This is the target, the DUF2007 domain-containing protein from a Nitrospirota bacterium: MSREDEQGQQWVVFRTVYDPTEAAMIKDLLESGGIDVIVRSSKVTPYPVNIGRMGEVKILIRSSDLEEARKIIPED
And this is the starting binder, an antibody Fv whose heavy chain is marked H: and light chain L:, each numbered straight through from its first residue: VH: QVQLQQSRAELARPGASVKMSCKASGYTFTNYAIQWVKQRPGQALEWIGYISTNTGRSKNNQKFKDKATLTADKSSSTAYMQLSSLTSDDSAVYYCARYRHDEAYWGQGTTLTVSS VL: DIVLTQSPAILSVTPGDSVSLSCRASQSVIDILHWYQQRSHESPRLLITYASTLASGIPSRFSGNGSGTDFTLNINSVETEDFGMYFCQQQWSEAKTFGGGTKLEIK

What does the binder face? On the target, a helix carries Lys27, Asp28, Glu31 and Ser32 into a loop with Gly33 and Gly34. Close by lie Asp36, the apolar side chains of Trp11 and Ile38, and a second charged patch with Arg62, Asp65 and Glu68. At the start, H:Arg57, H:Lys59 and H:Arg100 pair with target acids Glu68, Asp65 and Asp28, while L:Trp92 rests against target Trp11. Every structure and every outcome here is a computed estimate, not a laboratory measurement.

What happens if we make two changes in the heavy chain, H:Tyr50 to Leu in CDR-H2 and H:Arg100 to Lys in CDR-H3? The tyrosine lies against target Gly34 and hydrogen-bonds to its backbone; the arginine forms a salt bridge with target Asp28. This design is predicted to strengthen binding, so both changes enter the parent sequence. H:Leu50 still covers Gly34 without the hydrogen bond, and H:Lys100 keeps the salt bridge. Perhaps a plain apolar side chain suits the glycine better, though the pair was never split.

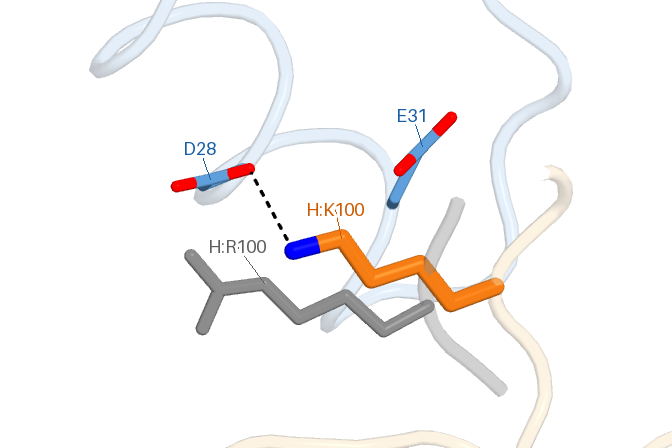
H:Arg100 to Lys beside target Asp28 and Glu31, with the old side chain in gray, the new one in orange and the target's residues in blue. In every panel, a dashed line is a polar contact in that particular model; some don't hold up in repeat predictions, and the text doesn't count them.

Can the light chain take more bulk? Consider L:Tyr50 to Leu in CDR-L2 with L:Ser93 to Tyr in CDR-L3. The old tyrosine only grazes target Val37, while the serine's backbone hydrogen-bonds to target Arg62. Predicted affinity decreases, and the parent sequence stays as it was. L:Leu50 now just reaches Ile38, L:Tyr93 makes only slight contact with Gln9 and Arg62, and L:Glu94 loses a hydrogen bond to Ser64. The lost polar contacts may explain the drop, but which change is responsible stays open.

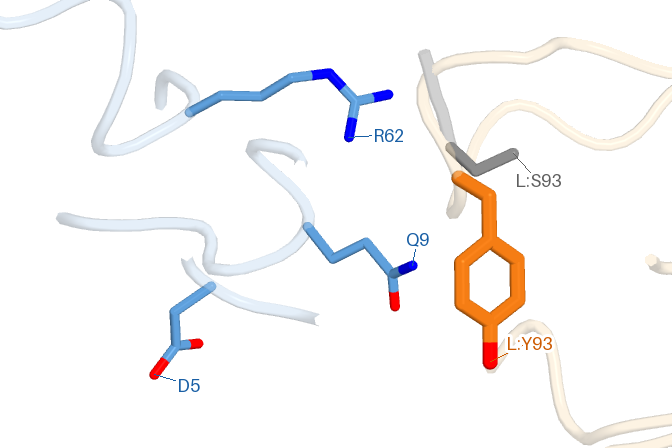
L:Ser93 to Tyr, with target residues Asp5, Gln9 and Arg62.

What about three apolar changes at once: H:Thr30 to Ile in CDR-H1, H:Asn54 to Leu in CDR-H2 and H:His101 to Phe in CDR-H3? The threonine and asparagine have no steady partner on the target, and the histidine sits against Asp36. The trio is predicted to stabilize the complex, and all three are carried forward. H:Phe101 now spans Trp11, Asp36 and Ile38, and its backbone hydrogen-bonds to Glu31. H:Leu54 settles on Ser32, H:Ile30 touches it lightly, and H:Lys100 adds a salt bridge with Glu31. Burying apolar surface against Trp11 and Ile38 is a likely gain, though credit belongs to the group.

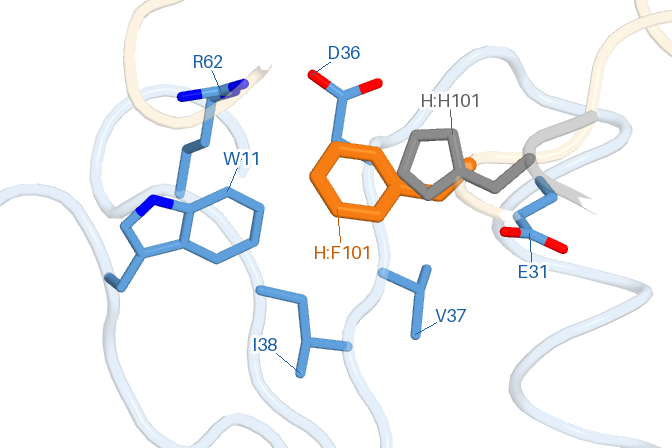
H:His101 to Phe among target residues Trp11, Glu31, Asp36 and Ile38.

Now, would the light chain also welcome a more apolar residue in CDR-L3? Take L:Ser93 to Ile, together with L:Ile32 to Pro in CDR-L1. The old isoleucine covers target Trp11 and Ile38; the serine has only a faint contact with Arg62. This design is predicted to weaken binding, and neither change is kept. L:Pro32 retains just a slight touch on Ile38, and L:Ile93 lies on Gln9, a polar neighbor. Across the interface, H:Arg57 and H:Lys100 lose their salt bridges with Glu68 and Glu31. Less charge pairing and less apolar cover probably both count.

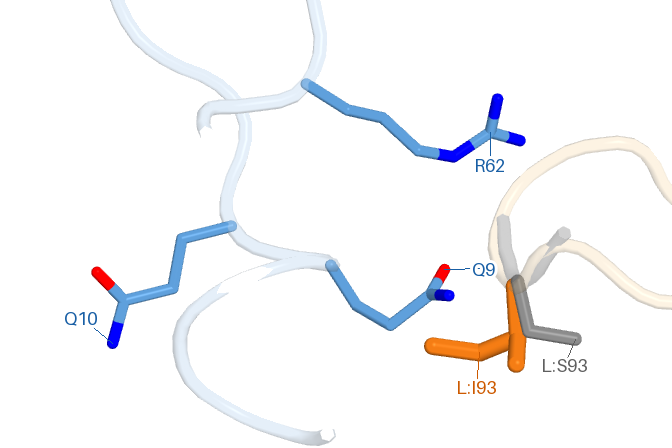
L:Ser93 to Ile, with target residues Gln9, Gln10 and Arg62.

Could more polar chemistry serve instead? Here H:Thr55 becomes Arg in CDR-H2, while L:Trp92 to Gln and L:Glu94 to Gln alter CDR-L3. The threonine brushes target Glu68 and Ile72. The tryptophan lies on Trp11, with backbone hydrogen bonds to Trp11 and Arg62. The glutamate contacts Arg62 and hydrogen-bonds to Ser64, but sits near the like-charged Asp65. Predicted affinity decreases sharply, and the parent sequence stands. H:Arg55 does gain a salt bridge with Glu68, yet H:Arg57 gives that partner up for Asp65. L:Gln92 hydrogen-bonds to Trp11 but no longer covers it. Losing aromatic surface there is a plausible cost, one the new charge pair does not repay.

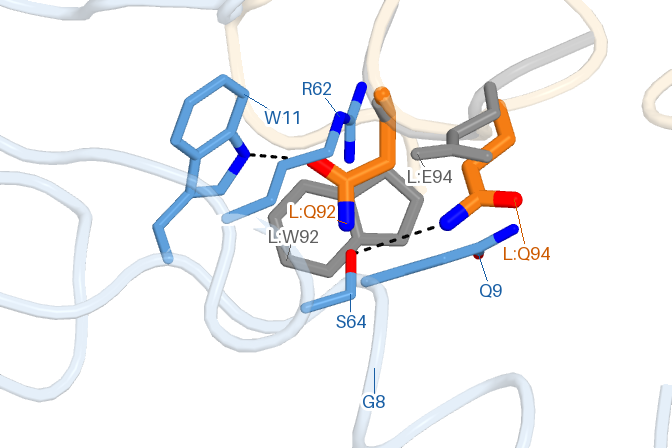
L:Trp92 to Gln and L:Glu94 to Gln near target residues Trp11, Arg62 and Ser64, with the old binder laid onto the new pose.

If leucine sits well in CDR-H2, would a larger apolar ring sit there too? Try H:Leu50 to Phe and H:Leu54 to Phe. The first leucine covers target Gly34, the second Ser32. The double change is predicted to destabilize the complex by a wide margin, so both leucines remain. H:Phe50 still lies on Gly34, but H:Phe54 turns up against Ile72 instead of Ser32. H:Ser52 and H:Lys59 lose hydrogen bonds to the backbones of Ser32 and Gly34. The added bulk may disturb this polar network, although the two rings cannot be judged separately.

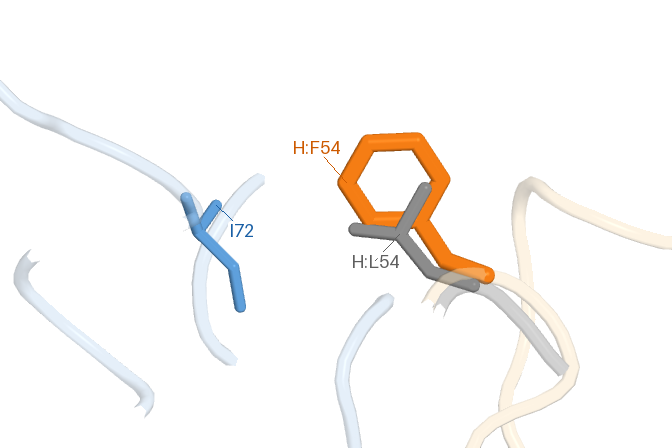
H:Leu54 to Phe beside target Ile72, with the old binder laid onto the new pose.

Does tyrosine at H:50 look different now that its surroundings have changed? This design combines H:Leu50 to Tyr, L:Tyr50 to His and L:Ser93 to Tyr. Before the changes, H:Leu50 covers target Gly34, L:Tyr50 lies on Arg40, and L:Ser93 lightly meets Arg62. Binding is predicted to weaken, and nothing is carried forward. The whole pose shifts: H:Tyr50 remains on Gly34, L:His50 has no steady partner, and L:Tyr93 moves to Gly8. H:Arg57 loses its salt bridge with Glu68, and the new hydrogen bonds from H:Thr55 to Glu68 and H:Lys59 to Ser64 apparently do not make up for it.

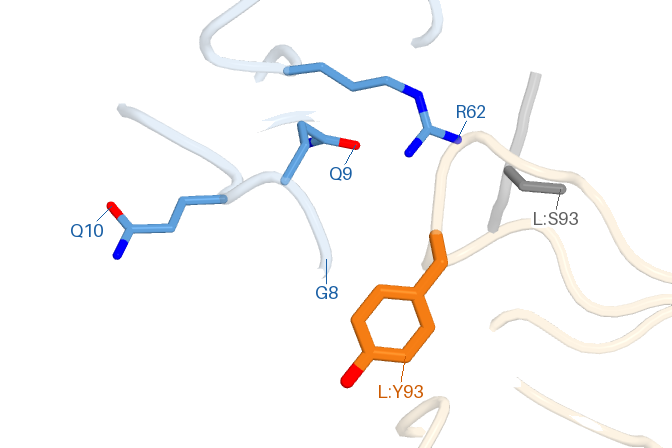
L:Ser93 to Tyr, with target residues Gly8, Gln9, Gln10 and Arg62.

What if hydroxyl groups or amides replace the side chains that hold the heavy-chain loops? The changes are H:Leu54 to Tyr, H:Lys59 to Asn and H:Phe101 to Tyr. The leucine covers target Ser32; the lysine pairs with Asp65 and hydrogen-bonds to the backbone of Gly34; the phenylalanine rests on Trp11, Asp36 and Ile38. Predicted affinity falls steeply, and the parent sequence is retained. The model cannot place this complex reliably, so no new contacts can be read from it. Losing the positive charge opposite Asp65 is one plausible factor, but the contacts cannot confirm it.

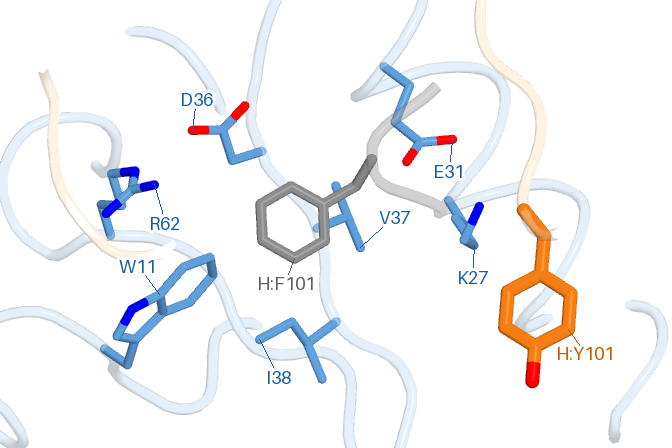
H:Phe101 to Tyr near target residues Trp11, Glu31, Asp36 and Ile38, with the variant laid onto the earlier design's pose.

How much does the light chain depend on the hydroxyl of L:Tyr50? Let it become Phe, alongside L:Ser93 to Tyr. The old tyrosine lies on target Arg40, and the serine has its slight contact with Arg62. Predicted affinity is essentially unchanged, and the parent sequence is kept. L:Phe50 has no steady contact, while L:Tyr93 makes light ones with Gln9 and Arg62. In this pairing, the lost contact with Arg40 seems affordable, and tyrosine at L:93 looks tolerable rather than useful.

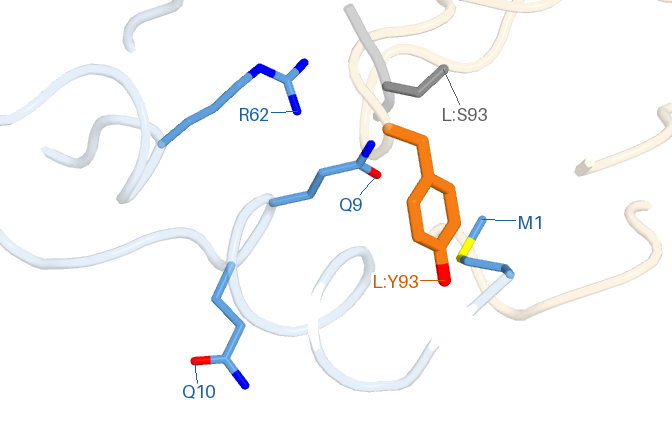
L:Ser93 to Tyr, with target residues Met1, Gln9, Gln10 and Arg62.

Can a charge stand in for the aromatic ring at H:101? This design has H:Phe101 to Asp and L:Ser28 to Glu, the latter in CDR-L1. The phenylalanine covers target Trp11, Asp36 and Ile38, and its backbone hydrogen-bonds to Glu31; the serine touches nothing steadily. The prediction barely moves, so the parent sequence remains. H:Asp101 forms a salt bridge with Lys27, but H:Asp102 loses its own with that same lysine, and the new acid sits near Glu31. L:Glu28 finds no partner. It looks like an exchange: one charge pair gained, another lost along with the apolar cover.

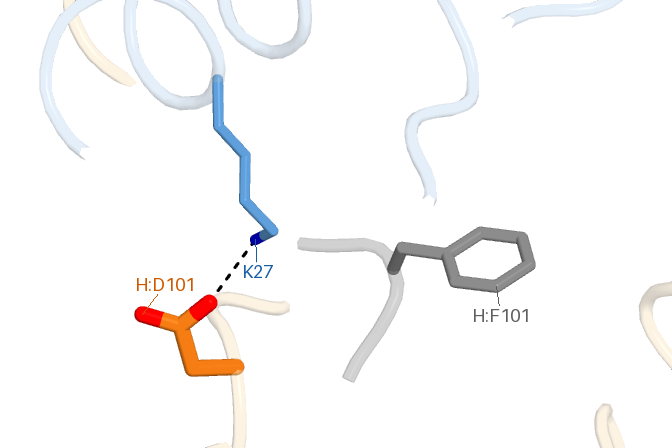
H:Phe101 to Asp beside target Lys27, with the old binder laid onto the new pose.

What does H:Tyr99 contribute in CDR-H3? Change it to Phe, with L:Glu94 to Gln. The tyrosine hydrogen-bonds to target Asp36; the glutamate contacts Arg62 and Ser64, near Asp65. The pair is predicted to weaken binding greatly, and it is set aside. H:Phe99 has no steady contact, L:Gln94 only skims its neighbors, and H:Lys100 loses its salt bridge with Glu31. An apolar ring cannot replace the hydroxyl's hydrogen bond to an acid, which may be part of the cost.

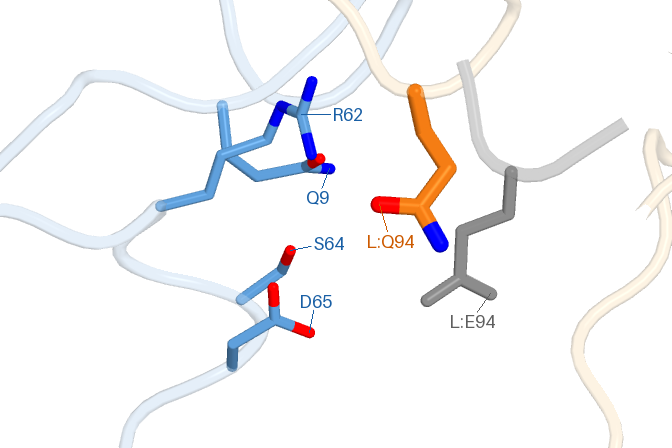
L:Glu94 to Gln, with target residues Gln9, Arg62, Ser64 and Asp65.

Then what if H:Tyr99 becomes Lys instead, again with L:Glu94 to Gln? The starting contacts are the same: the tyrosine with target Asp36, the glutamate with Arg62 and Ser64. This time predicted affinity holds about level, and the parent sequence does not change. Yet H:Lys99 has no steady contact either, and the salt bridge from H:Lys100 to Glu31 is again lost. The pose shifts, L:Gln94 lies on Gln9, and H:Leu54 reaches Ile72. With the same glutamine present, lysine fares better than phenylalanine. A positive charge may suit this acidic surface, but the contacts do not settle why.

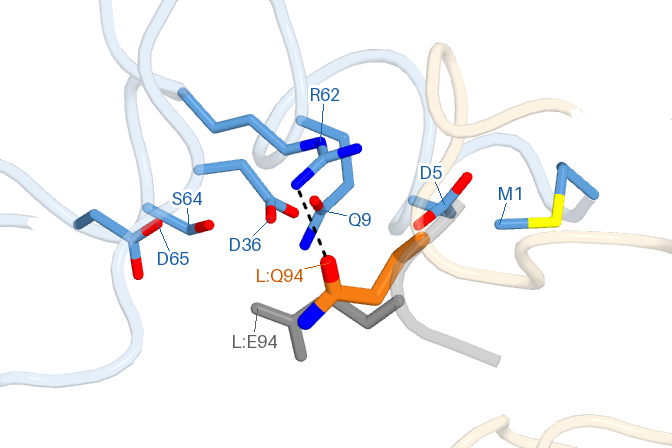
L:Glu94 to Gln, with target residues Gln9, Asp36, Arg62, Ser64 and Asp65.

Is arginine worth another look at H:100? Pair H:Lys100 to Arg with L:Glu94 to Asp. The lysine bridges target Asp28 and Glu31; the glutamate contacts Arg62 and Ser64, with Asp65 uncomfortably near. Predicted affinity increases, and both changes join the parent sequence. H:Arg100 keeps both salt bridges and lies against both acids, despite Lys27 close by. L:Asp94 contacts Arg62 and Gln9, with a hydrogen bond to the latter. The shorter acid may ease the repulsion from Asp65, but the two changes share the credit.

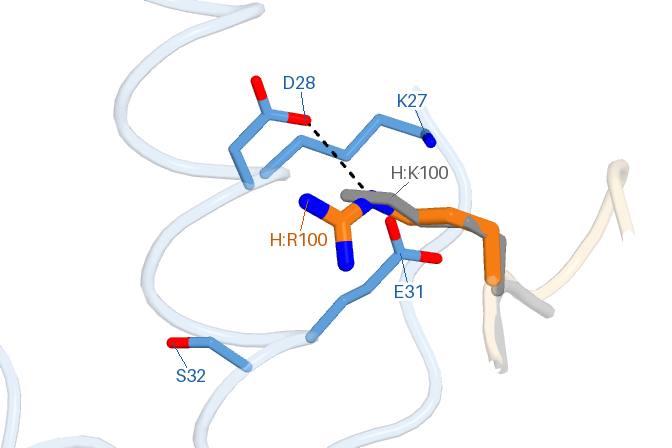
H:Lys100 to Arg, with target residues Lys27, Asp28, Glu31 and Ser32.

Would smaller residues nearby make room for tyrosine at H:50? The changes are H:Asn31 to Gly, H:Leu50 to Tyr and H:Thr53 to Ser. The asparagine lightly touches target Asp28 and Ser32, the leucine covers Gly34, and the threonine grazes Ser32. The design is predicted to destabilize the complex severely, and all three are dropped. H:Tyr50 still covers Gly34, H:Gly31 keeps a faint contact with Ser32, and H:Ser53 has none that lasts. H:Arg57 trades Glu68 for Asp65. These modest shifts do not fully explain so large a loss.

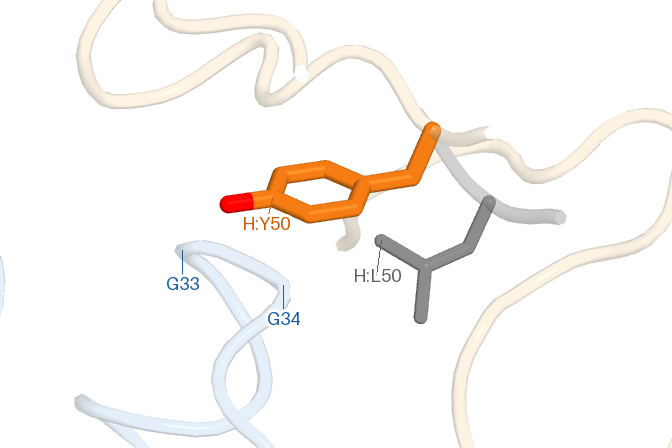
H:Leu50 to Tyr, with target residues Gly33 and Gly34.

And if H:Asn31 stays, while H:Leu50 to Tyr and H:Thr53 to Ser are joined by L:Ser93 to Tyr? The leucine again covers target Gly34, the threonine brushes Ser32, and the light-chain serine lightly meets Arg62. Predicted affinity drops heavily, and the parent sequence stands. H:Tyr50 even regains its hydrogen bond to the backbone of Gly34, while H:Ser53 and L:Tyr93 make only slight contacts. H:Arg57 again moves from Glu68 to Asp65, and H:Tyr99 no longer rests on Glu31. Evidently that one hydrogen bond is not enough to rescue the combination.

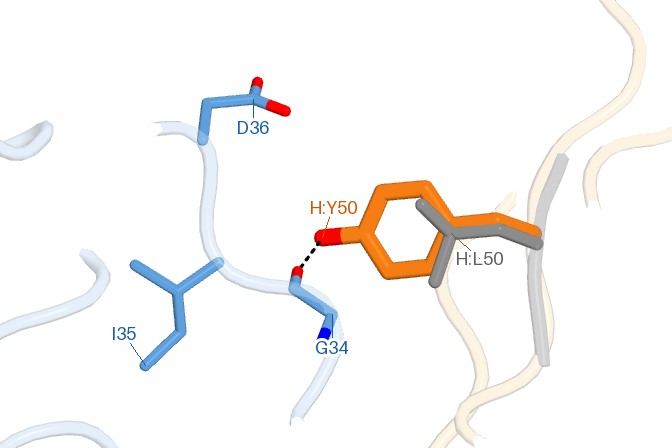
H:Leu50 to Tyr, with target residues Gly34, Ile35 and Asp36.

So which sequence comes out best? It is the parent sequence that gained H:Arg100 and L:Asp94, with H:Leu50, H:Ile30, H:Leu54 and H:Phe101 already in place. Its predicted affinity is far above the starting design's, though confidence in the modelled interface is only moderate: VH: QVQLQQSRAELARPGASVKMSCKASGYTFINYAIQWVKQRPGQALEWIGLISTLTGRSKNNQKFKDKATLTADKSSSTAYMQLSSLTSDDSAVYYCARYRFDEAYWGQGTTLTVSS VL: DIVLTQSPAILSVTPGDSVSLSCRASQSVIDILHWYQQRSHESPRLLITYASTLASGIPSRFSGNGSGTDFTLNINSVETEDFGMYFCQQQWSDAKTFGGGTKLEIK

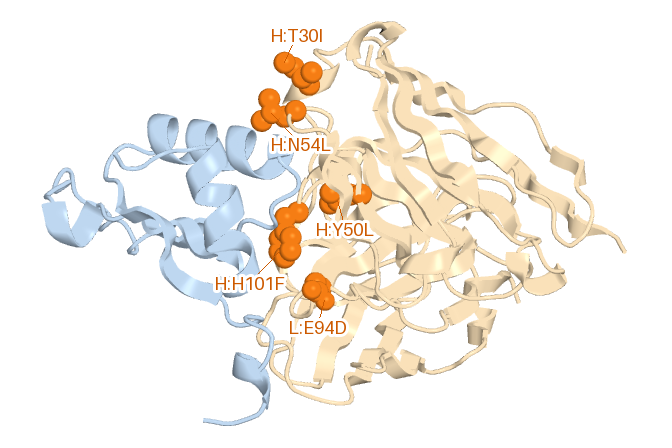
The whole final complex, target in pale blue and binder in pale orange, with the side chains that differ from the start shown as orange spheres.

What, then, does this target want from a binder? The predictions favor a positive side chain at H:100, where both lysine and arginine reach Asp28 and Glu31. They also favor keeping H:Arg57 and H:Lys59 opposite Glu68 and Asp65; the one loss of that lysine comes in a much weaker design, though with other changes. At H:50, facing Gly34, leucine is the better choice, since every return to an aromatic ring accompanies a loss. At H:54, leucine also outlasts phenylalanine and tyrosine, always in combination.

For Trp11 and Ile38, the predictions favor apolar cover from H:Phe101, L:Trp92 and L:Ile32. Aspartate at H:101 holds level by finding Lys27, so the ring is helpful rather than essential. H:Tyr99 suits Asp36; lysine is tolerated there, while phenylalanine fares much worse beside the same partner change. At L:94, a short acid near Gln9 and Arg62 looks best, and glutamine never brings a gain. L:Ser93 is best left small, because bulkier replacements bring no improvement. What should be avoided is extra bulk against the glycine loop, and a new charge pair bought by giving up aromatic cover or an existing salt bridge.